# Shaping a minibinder for Mycobacterium tuberculosis MT2299

On the surface of MT2299, an uncharacterized protein from Mycobacterium tuberculosis, a helix rich in proline and alanine lies beside a strand dotted with small polar side chains. An 85-residue minibinder covers this patch with its first and third helices.

Target sequence: MPIATVCTWPAETEGGSTVVAADHASNYARKLGIQRDQLIQEWGWDEDTDDDIRAAIEEACGGELLDEDTDEVIDVVLLWWRDGDGDLVDTLMDAIGPLAEDGVIWVVTPKTGQPGHVLPAEIAEAAPTAGLMPTSSVNLGNWSASRLVQPKSRAGKR

Starting binder: SELERWRAEFERLYVRIEFADELTADDLYELRSQLIDVLAKIADKLEQIIRDSGDKDEALEAQALLDLYKAFFDVLMREIARKLQ

Folding the sequences together gives this model.
Amino acid sequence: MPIATVCTWPAETEGGSTVVAADHASNYARKLGIQRDQLIQEWGWDEDTDDDIRAAIEEACGGELLDEDTDEVIDVVLLWWRDGDGDLVDTLMDAIGPLAEDGVIWVVTPKTGQPGHVLPAEIAEAAPTAGLMPTSSVNLGNWSASRLVQPKSRAGKR
Amino acid sequence: SELERWRAEFERLYVRIEFADELTADDLYELRSQLIDVLAKIADKLEQIIRDSGDKDEALEAQALLDLYKAFFDVLMREIARKLQ
Repeated sequence: MPIATVCTWPAETEGGSTVVAADHASNYARKLGIQRDQLIQEWGWDEDTDDDIRAAIEEACGGELLDEDTDEVIDVVLLWWRDGDGDLVDTLMDAIGPLAEDGVIWVVTPKTGQPGHVLPAEIAEAAPTAGLMPTSSVNLGNWSASRLVQPKSRAGKR
Repeated sequence: SELERWRAEFERLYVRIEFADELTADDLYELRSQLIDVLAKIADKLEQIIRDSGDKDEALEAQALLDLYKAFFDVLMREIARKLQ
């Protein structure tokens, strides 16, 4: 067993920098596209949130998740959302306030079969009212995450 | 990737439907036609991934994204219909 071959694992870190070991934690942050030094704000934390997902995000960005009251320009909003949590449109509109122009909102909802699961149609109905559109969807354990962005403003406005 | 190209086209159509000033009825009919066409291309690609992926997680993610885009398409079609009235 050549030691050099083993020593190159998990090594392709140059694009992602420090990376990311090939365990579940590194997959979460990679799927969400979390970059070092991004400011990430958490909305909707409750006892059912997945601490492994939260920890992976903090490790990848190198800082703690910021609370809703933070006075910063936010690169990523992590919104935990379950059926019954209230008005998704209002919540998205509030979260957009501190969001950077190129920032993203990940709406993280329980999967089908889990308590509080949310239909894609609910997310799709809320997004355009808040000025957002979906771009991707990923699985994060028992959660599904839908990526919402503000579209580039130069198209169609002029 | 081709999927990213079609997503970018979908985004451009969304911006025109939602934010453009002074769309005529002819503009709205053309946007409707273009939106139908671009959704068909996105759906074809995602359905191919769902059928052909050997990775169950990838197939489930593609299905979730397809469901999300179909629902979002329905929202935009209703908005076009509202603006035509």

All structures and binding outcomes here are computed predictions, not measurements. Each mutant is made from, and compared with, the best design so far, called the parent.

## R7H+V15I+R78K

What do three fairly conservative mutations do? Computed binding drops sharply. In helix 1, H7 still touches target T135 and I15 still meets target P151. In helix 3, K78 keeps the positive charge but loses arginine's salt bridge to target E125. That loss may matter, though the three effects cannot be separated.

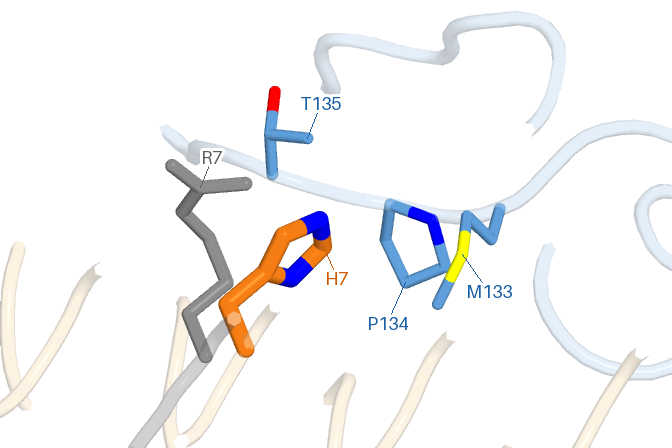
R7H beside target M133, P134 and T135, with the old side chain gray, the new one orange and target residues blue. Only one of the repeated predictions is pictured each time, with dashes for its possible hydrogen bonds; only those that persist from model to model count as bonds in the text.

## A20D

Does an acid in the loop after helix 1 matter? Predicted binding is about the same. Neither alanine nor aspartate makes lasting contact with the target, although the binder's neighboring D21 gains hydrogen bonds to the backbone of target K157 and R158.

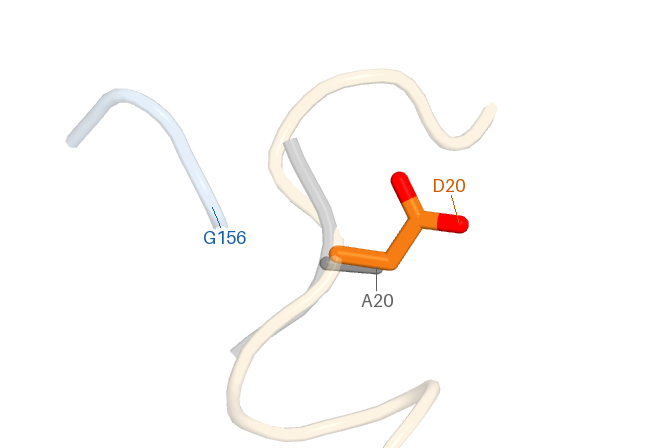
A20D near target G156.

## R7F+Y14I

What if helix 1 becomes more hydrophobic? The modelled interaction is about as strong as before, but the binder sits differently. Position 7 moves from target T135 to target V6. I14 rests against T135, giving up tyrosine's packing and its hydrogen bond to the backbone of target L132.

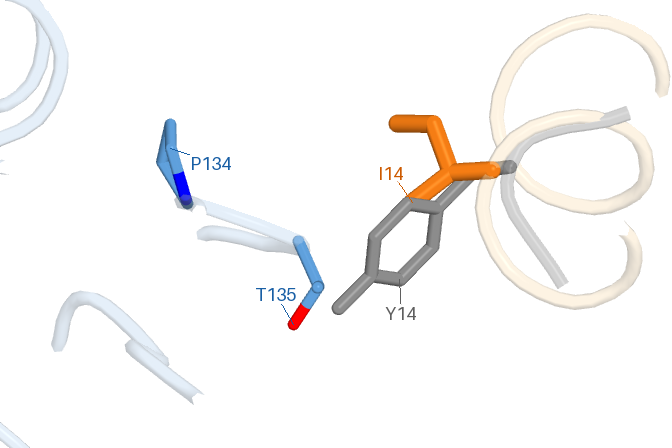
Y14I near target P134 and T135, with the old binder laid onto the new pose.

## V15S+L68T+A71L

How do two small polar residues and a new leucine fare? This mutant is far less likely to bind, by the model, and cannot be placed reliably. In the parent, V15 touches target P151, A71 meets target A121, and L68 nestles among target P120, I123, A124 and P134. Lost hydrophobic packing or crowding at 71 could be responsible.

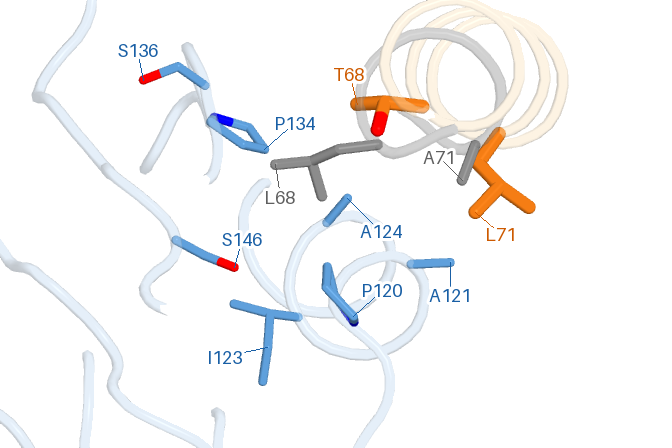
L68T and A71L with target P120, A121, I123, A124 and P134.

## V15W+E61H

What about rings at positions 15 and 61? They are expected to hurt badly, and the binder's placement becomes uncertain. The parent's E61, in helix 3, forms a salt bridge with target K31 and a hydrogen bond to the backbone of target N139. Histidine lacks that negative charge, while tryptophan may be too bulky beside target P151.

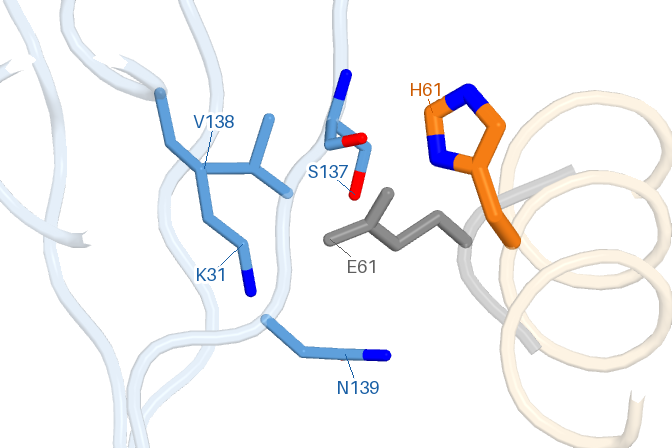
E61H with target K31, S137, V138 and N139.

## E18R+E61D

What follows from reversing one charge and shortening an acid? The mutant is predicted to bind better and becomes the parent. In helix 1, E18 had no steady partner, whereas R18 lies against target P128 and hydrogen-bonds to its backbone. D61 keeps the links to target K31 and the N139 backbone, and adds another hydrogen bond to N139. Either mutation could supply the gain.

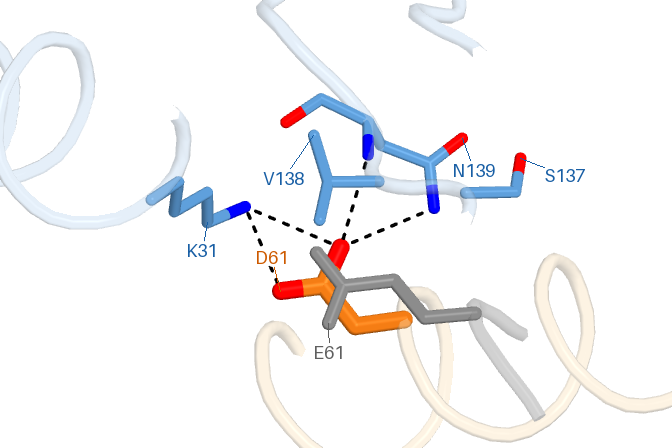
E61D with target K31, S137, V138 and N139.

## R18S+L65T+L68T

How does the design respond to three hydroxyl side chains? Computed binding holds level, and the parent stays. S18 only grazes target P128, but T65 and T68 both form hydrogen bonds with target S137. These polar contacts may offset the loss of the larger side chains.

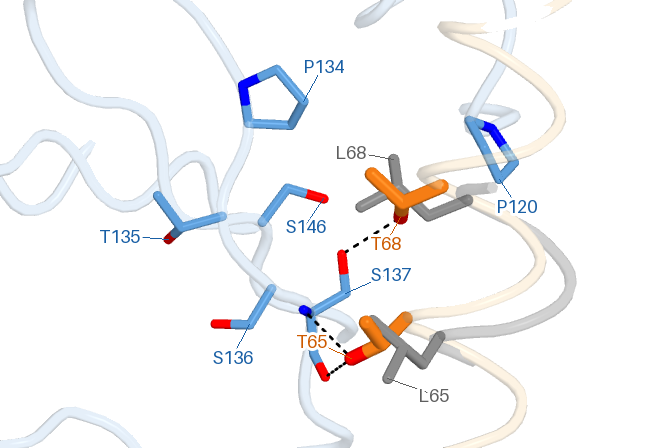
L65T and L68T with target P120, P134, T135, S136 and S137.

## E11N+D61Y

What happens when two acids turn neutral? The modelled interaction gets much weaker, with no dependable arrangement of the two chains. In the parent, E11 rests on target M133 and D61 pairs with target K31. Tyrosine is bulky and cannot form that salt bridge, a plausible cause, though E11N may contribute.

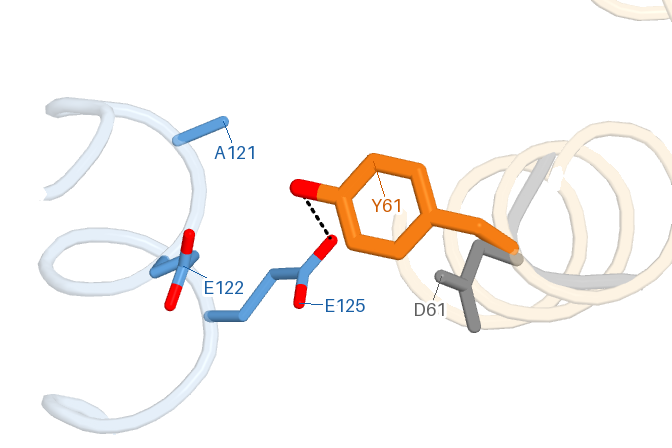
D61Y near target A121, E122 and E125, with the old binder laid onto the new pose.

## A20D+L39F+Y69K

What comes of mutating a loop, helix 2 and helix 3 together? Computed binding goes up, and all three mutations carry forward. The contacts do little to explain it. Positions 20 and 39 have no steady target partner before or after, and K69 merely brushes target P134 and T135, much as tyrosine brushed T135.

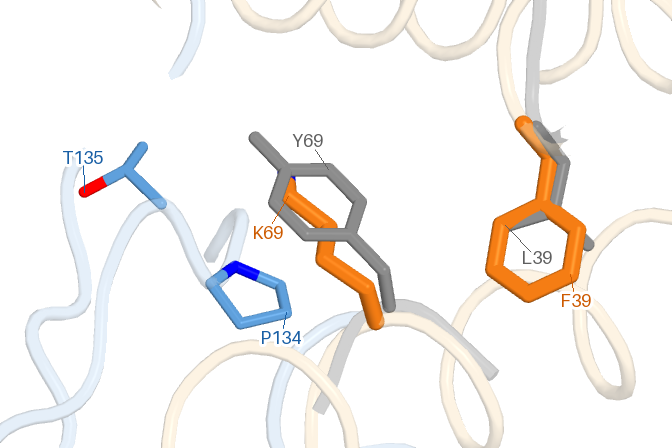
Y69K and L39F, shown with target P134 and T135.

## R18W

How does tryptophan compare with arginine at 18? The mutant is about as likely to bind, by the model, so R18 stays. W18 loses the backbone hydrogen bond but still lies against target P128, suggesting that this bond is dispensable.

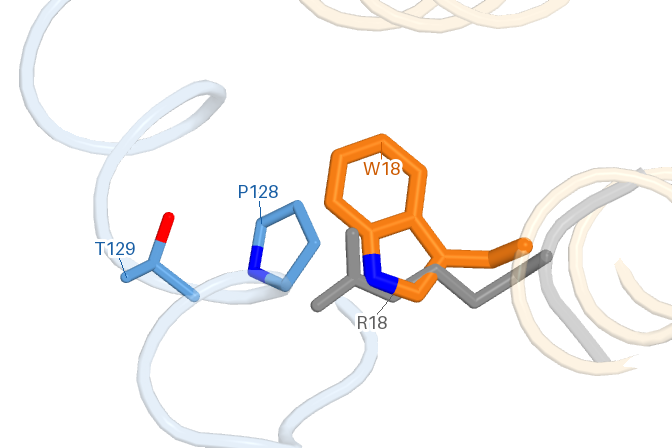
R18W beside target P128 and T129.

## D61L

And a hydrophobic residue at 61, on its own? This mutant is predicted to bind far worse, and its position on the target is unclear. Leucine is branched like aspartate, but its side chain can neither pair with target K31 nor hydrogen-bond to the backbone of target N139. With nothing else mutated, this strongly suggests that the acid is an anchor.

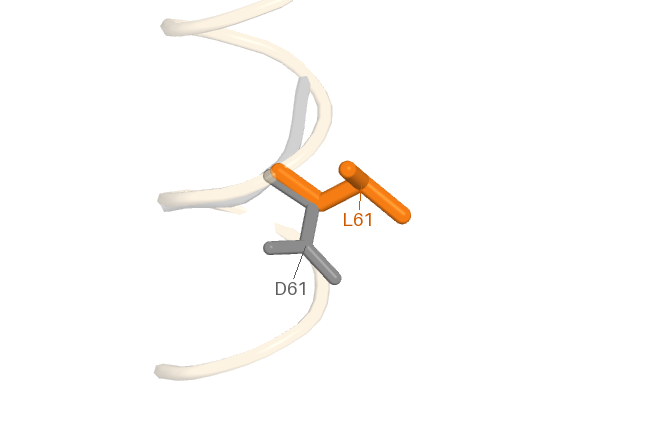
D61L, with the old binder laid onto the new pose and no target residue near enough to draw.

## D61H+L65S+R78N

What do three polar replacements along helix 3 bring? The modelled interaction weakens. H61 touches target V138 and N139 but loses the salt bridge to target K31, and N78 loses the one to target E125. S65 trades leucine's packing against target S136 for a glancing contact with S137. Any of these losses could contribute.

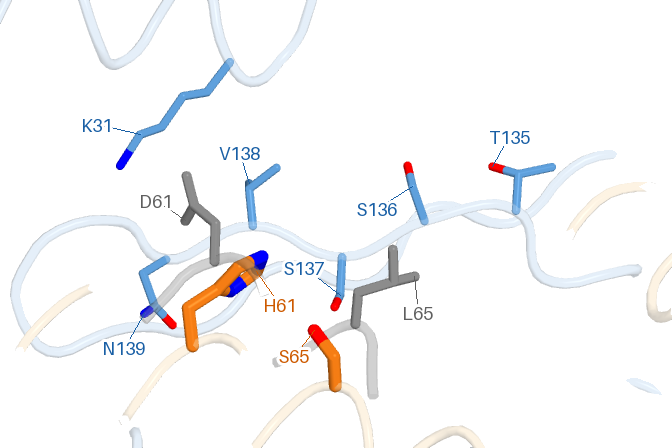
D61H and L65S with target K31 and the strand from T135 to N139.

## Y14M+R18T+D61N

How does an amide at 61 perform alongside two helix 1 mutations? Computed binding falls steeply. N61 still hydrogen-bonds to target N139 but has no charge to offer target K31. M14 loses tyrosine's bond to the backbone of target L132, and T18 lets go of target P128. The result fits a need for charge at 61 without isolating it.

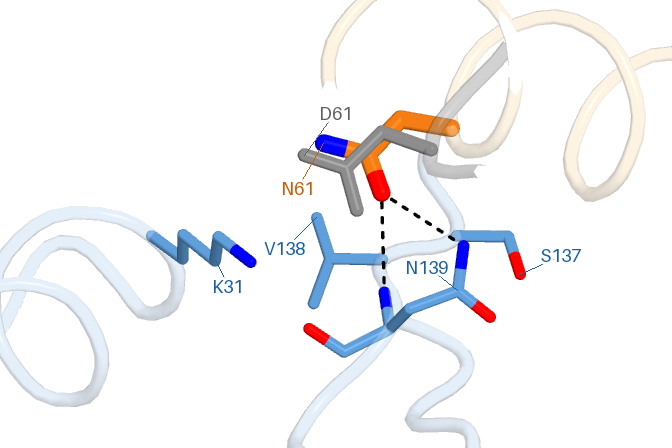
D61N with target K31, S137, V138 and N139.

## R7I

What does isoleucine do near the start of helix 1? It is expected to hurt binding. The parent's R7 hydrogen-bonds to target S136 and the backbone of T135. Isoleucine's side chain can do neither and meets target I3 instead. The lost bonds may matter in this pose, although the earlier R7F mutant held level with a second mutation and a different pose.

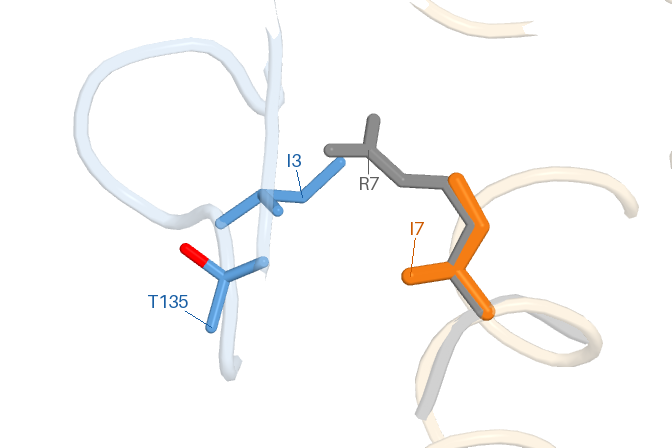
R7I with target I3 and T135, the old binder laid onto the new pose.

## F72V

What if a ring in helix 3 gives way to valine? The modelled interaction gets stronger, and this mutant becomes the parent. F72 lay against target M133 and P134. V72 keeps P134 and meets target A124, while the binder's V15 picks up M133. The smaller side chain may fit more easily between the target's helix and strand.

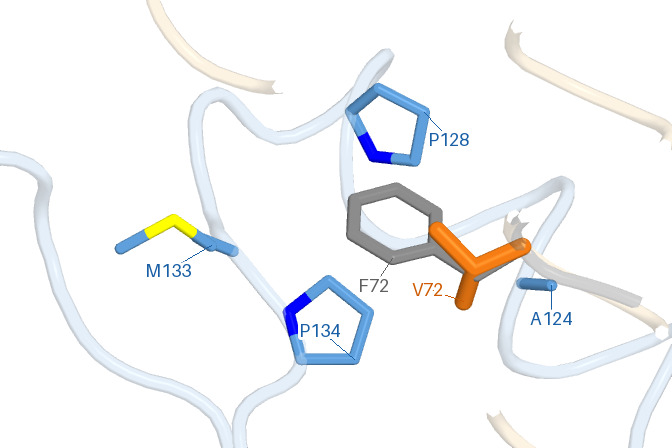
F72V among target A124, P128, M133 and P134.

## R18V

Does valine at 18 make a difference? Predicted binding hardly moves, and the parent is retained. In this parent R18 simply rests against target P128, and valine does the same, so neither length nor charge seems essential here.

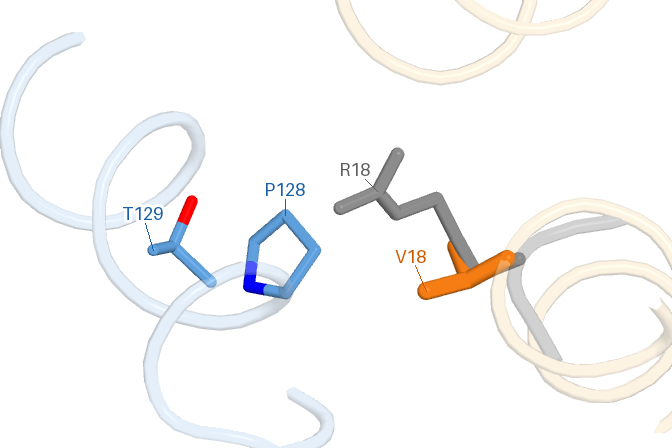
R18V beside target P128 and T129.

## The design with E18R+A20D+L39F+E61D+Y69K+F72V

The best design of the series carries these six mutations. It is predicted to bind far better than the start, with a confidently modelled interface.

Final sequence: SELERWRAEFERLYVRIRFDDELTADDLYELRSQLIDVFAKIADKLEQIIRDSGDKDEALDAQALLDLKKAVFDVLMREIARKLQ

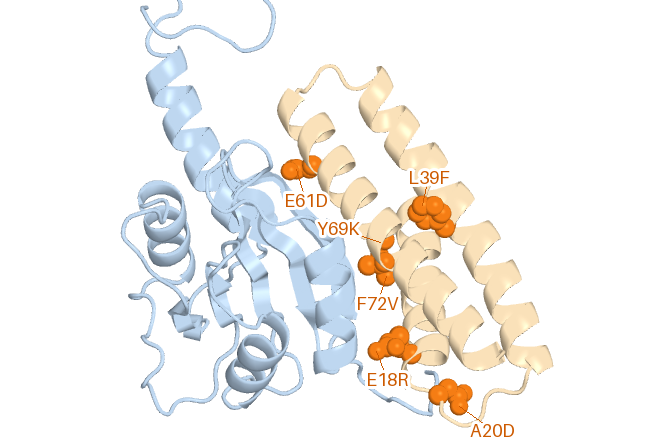
The whole final complex, with the target pale blue, the binder pale orange and side chains that differ from the start as orange spheres.

## What MT2299 wants from a binder

Most clearly, the predictions favor an acid at binder position 61, facing target K31 and the N139 backbone. Salt bridges flank the helix 3 contact, with binder D57 also reaching K31 and binder R78 pairing with target E125. Between them, the binder's A64, L65, L68, A71, V72 and V75 form a hydrophobic stripe. Valine is preferred to phenylalanine at 72, and threonines at 65 and 68 are tolerated in one combination.

On helix 1, the favored design uses R7 and Y14 to hydrogen-bond to the target backbone at T135 and L132, while E11, Y14 and V15 cover target M133. Binder position 18 accepts varied side chains. The predictions argue against neutralizing position 61 or placing isoleucine at 7, and, more tentatively, against giving up arginine at 78.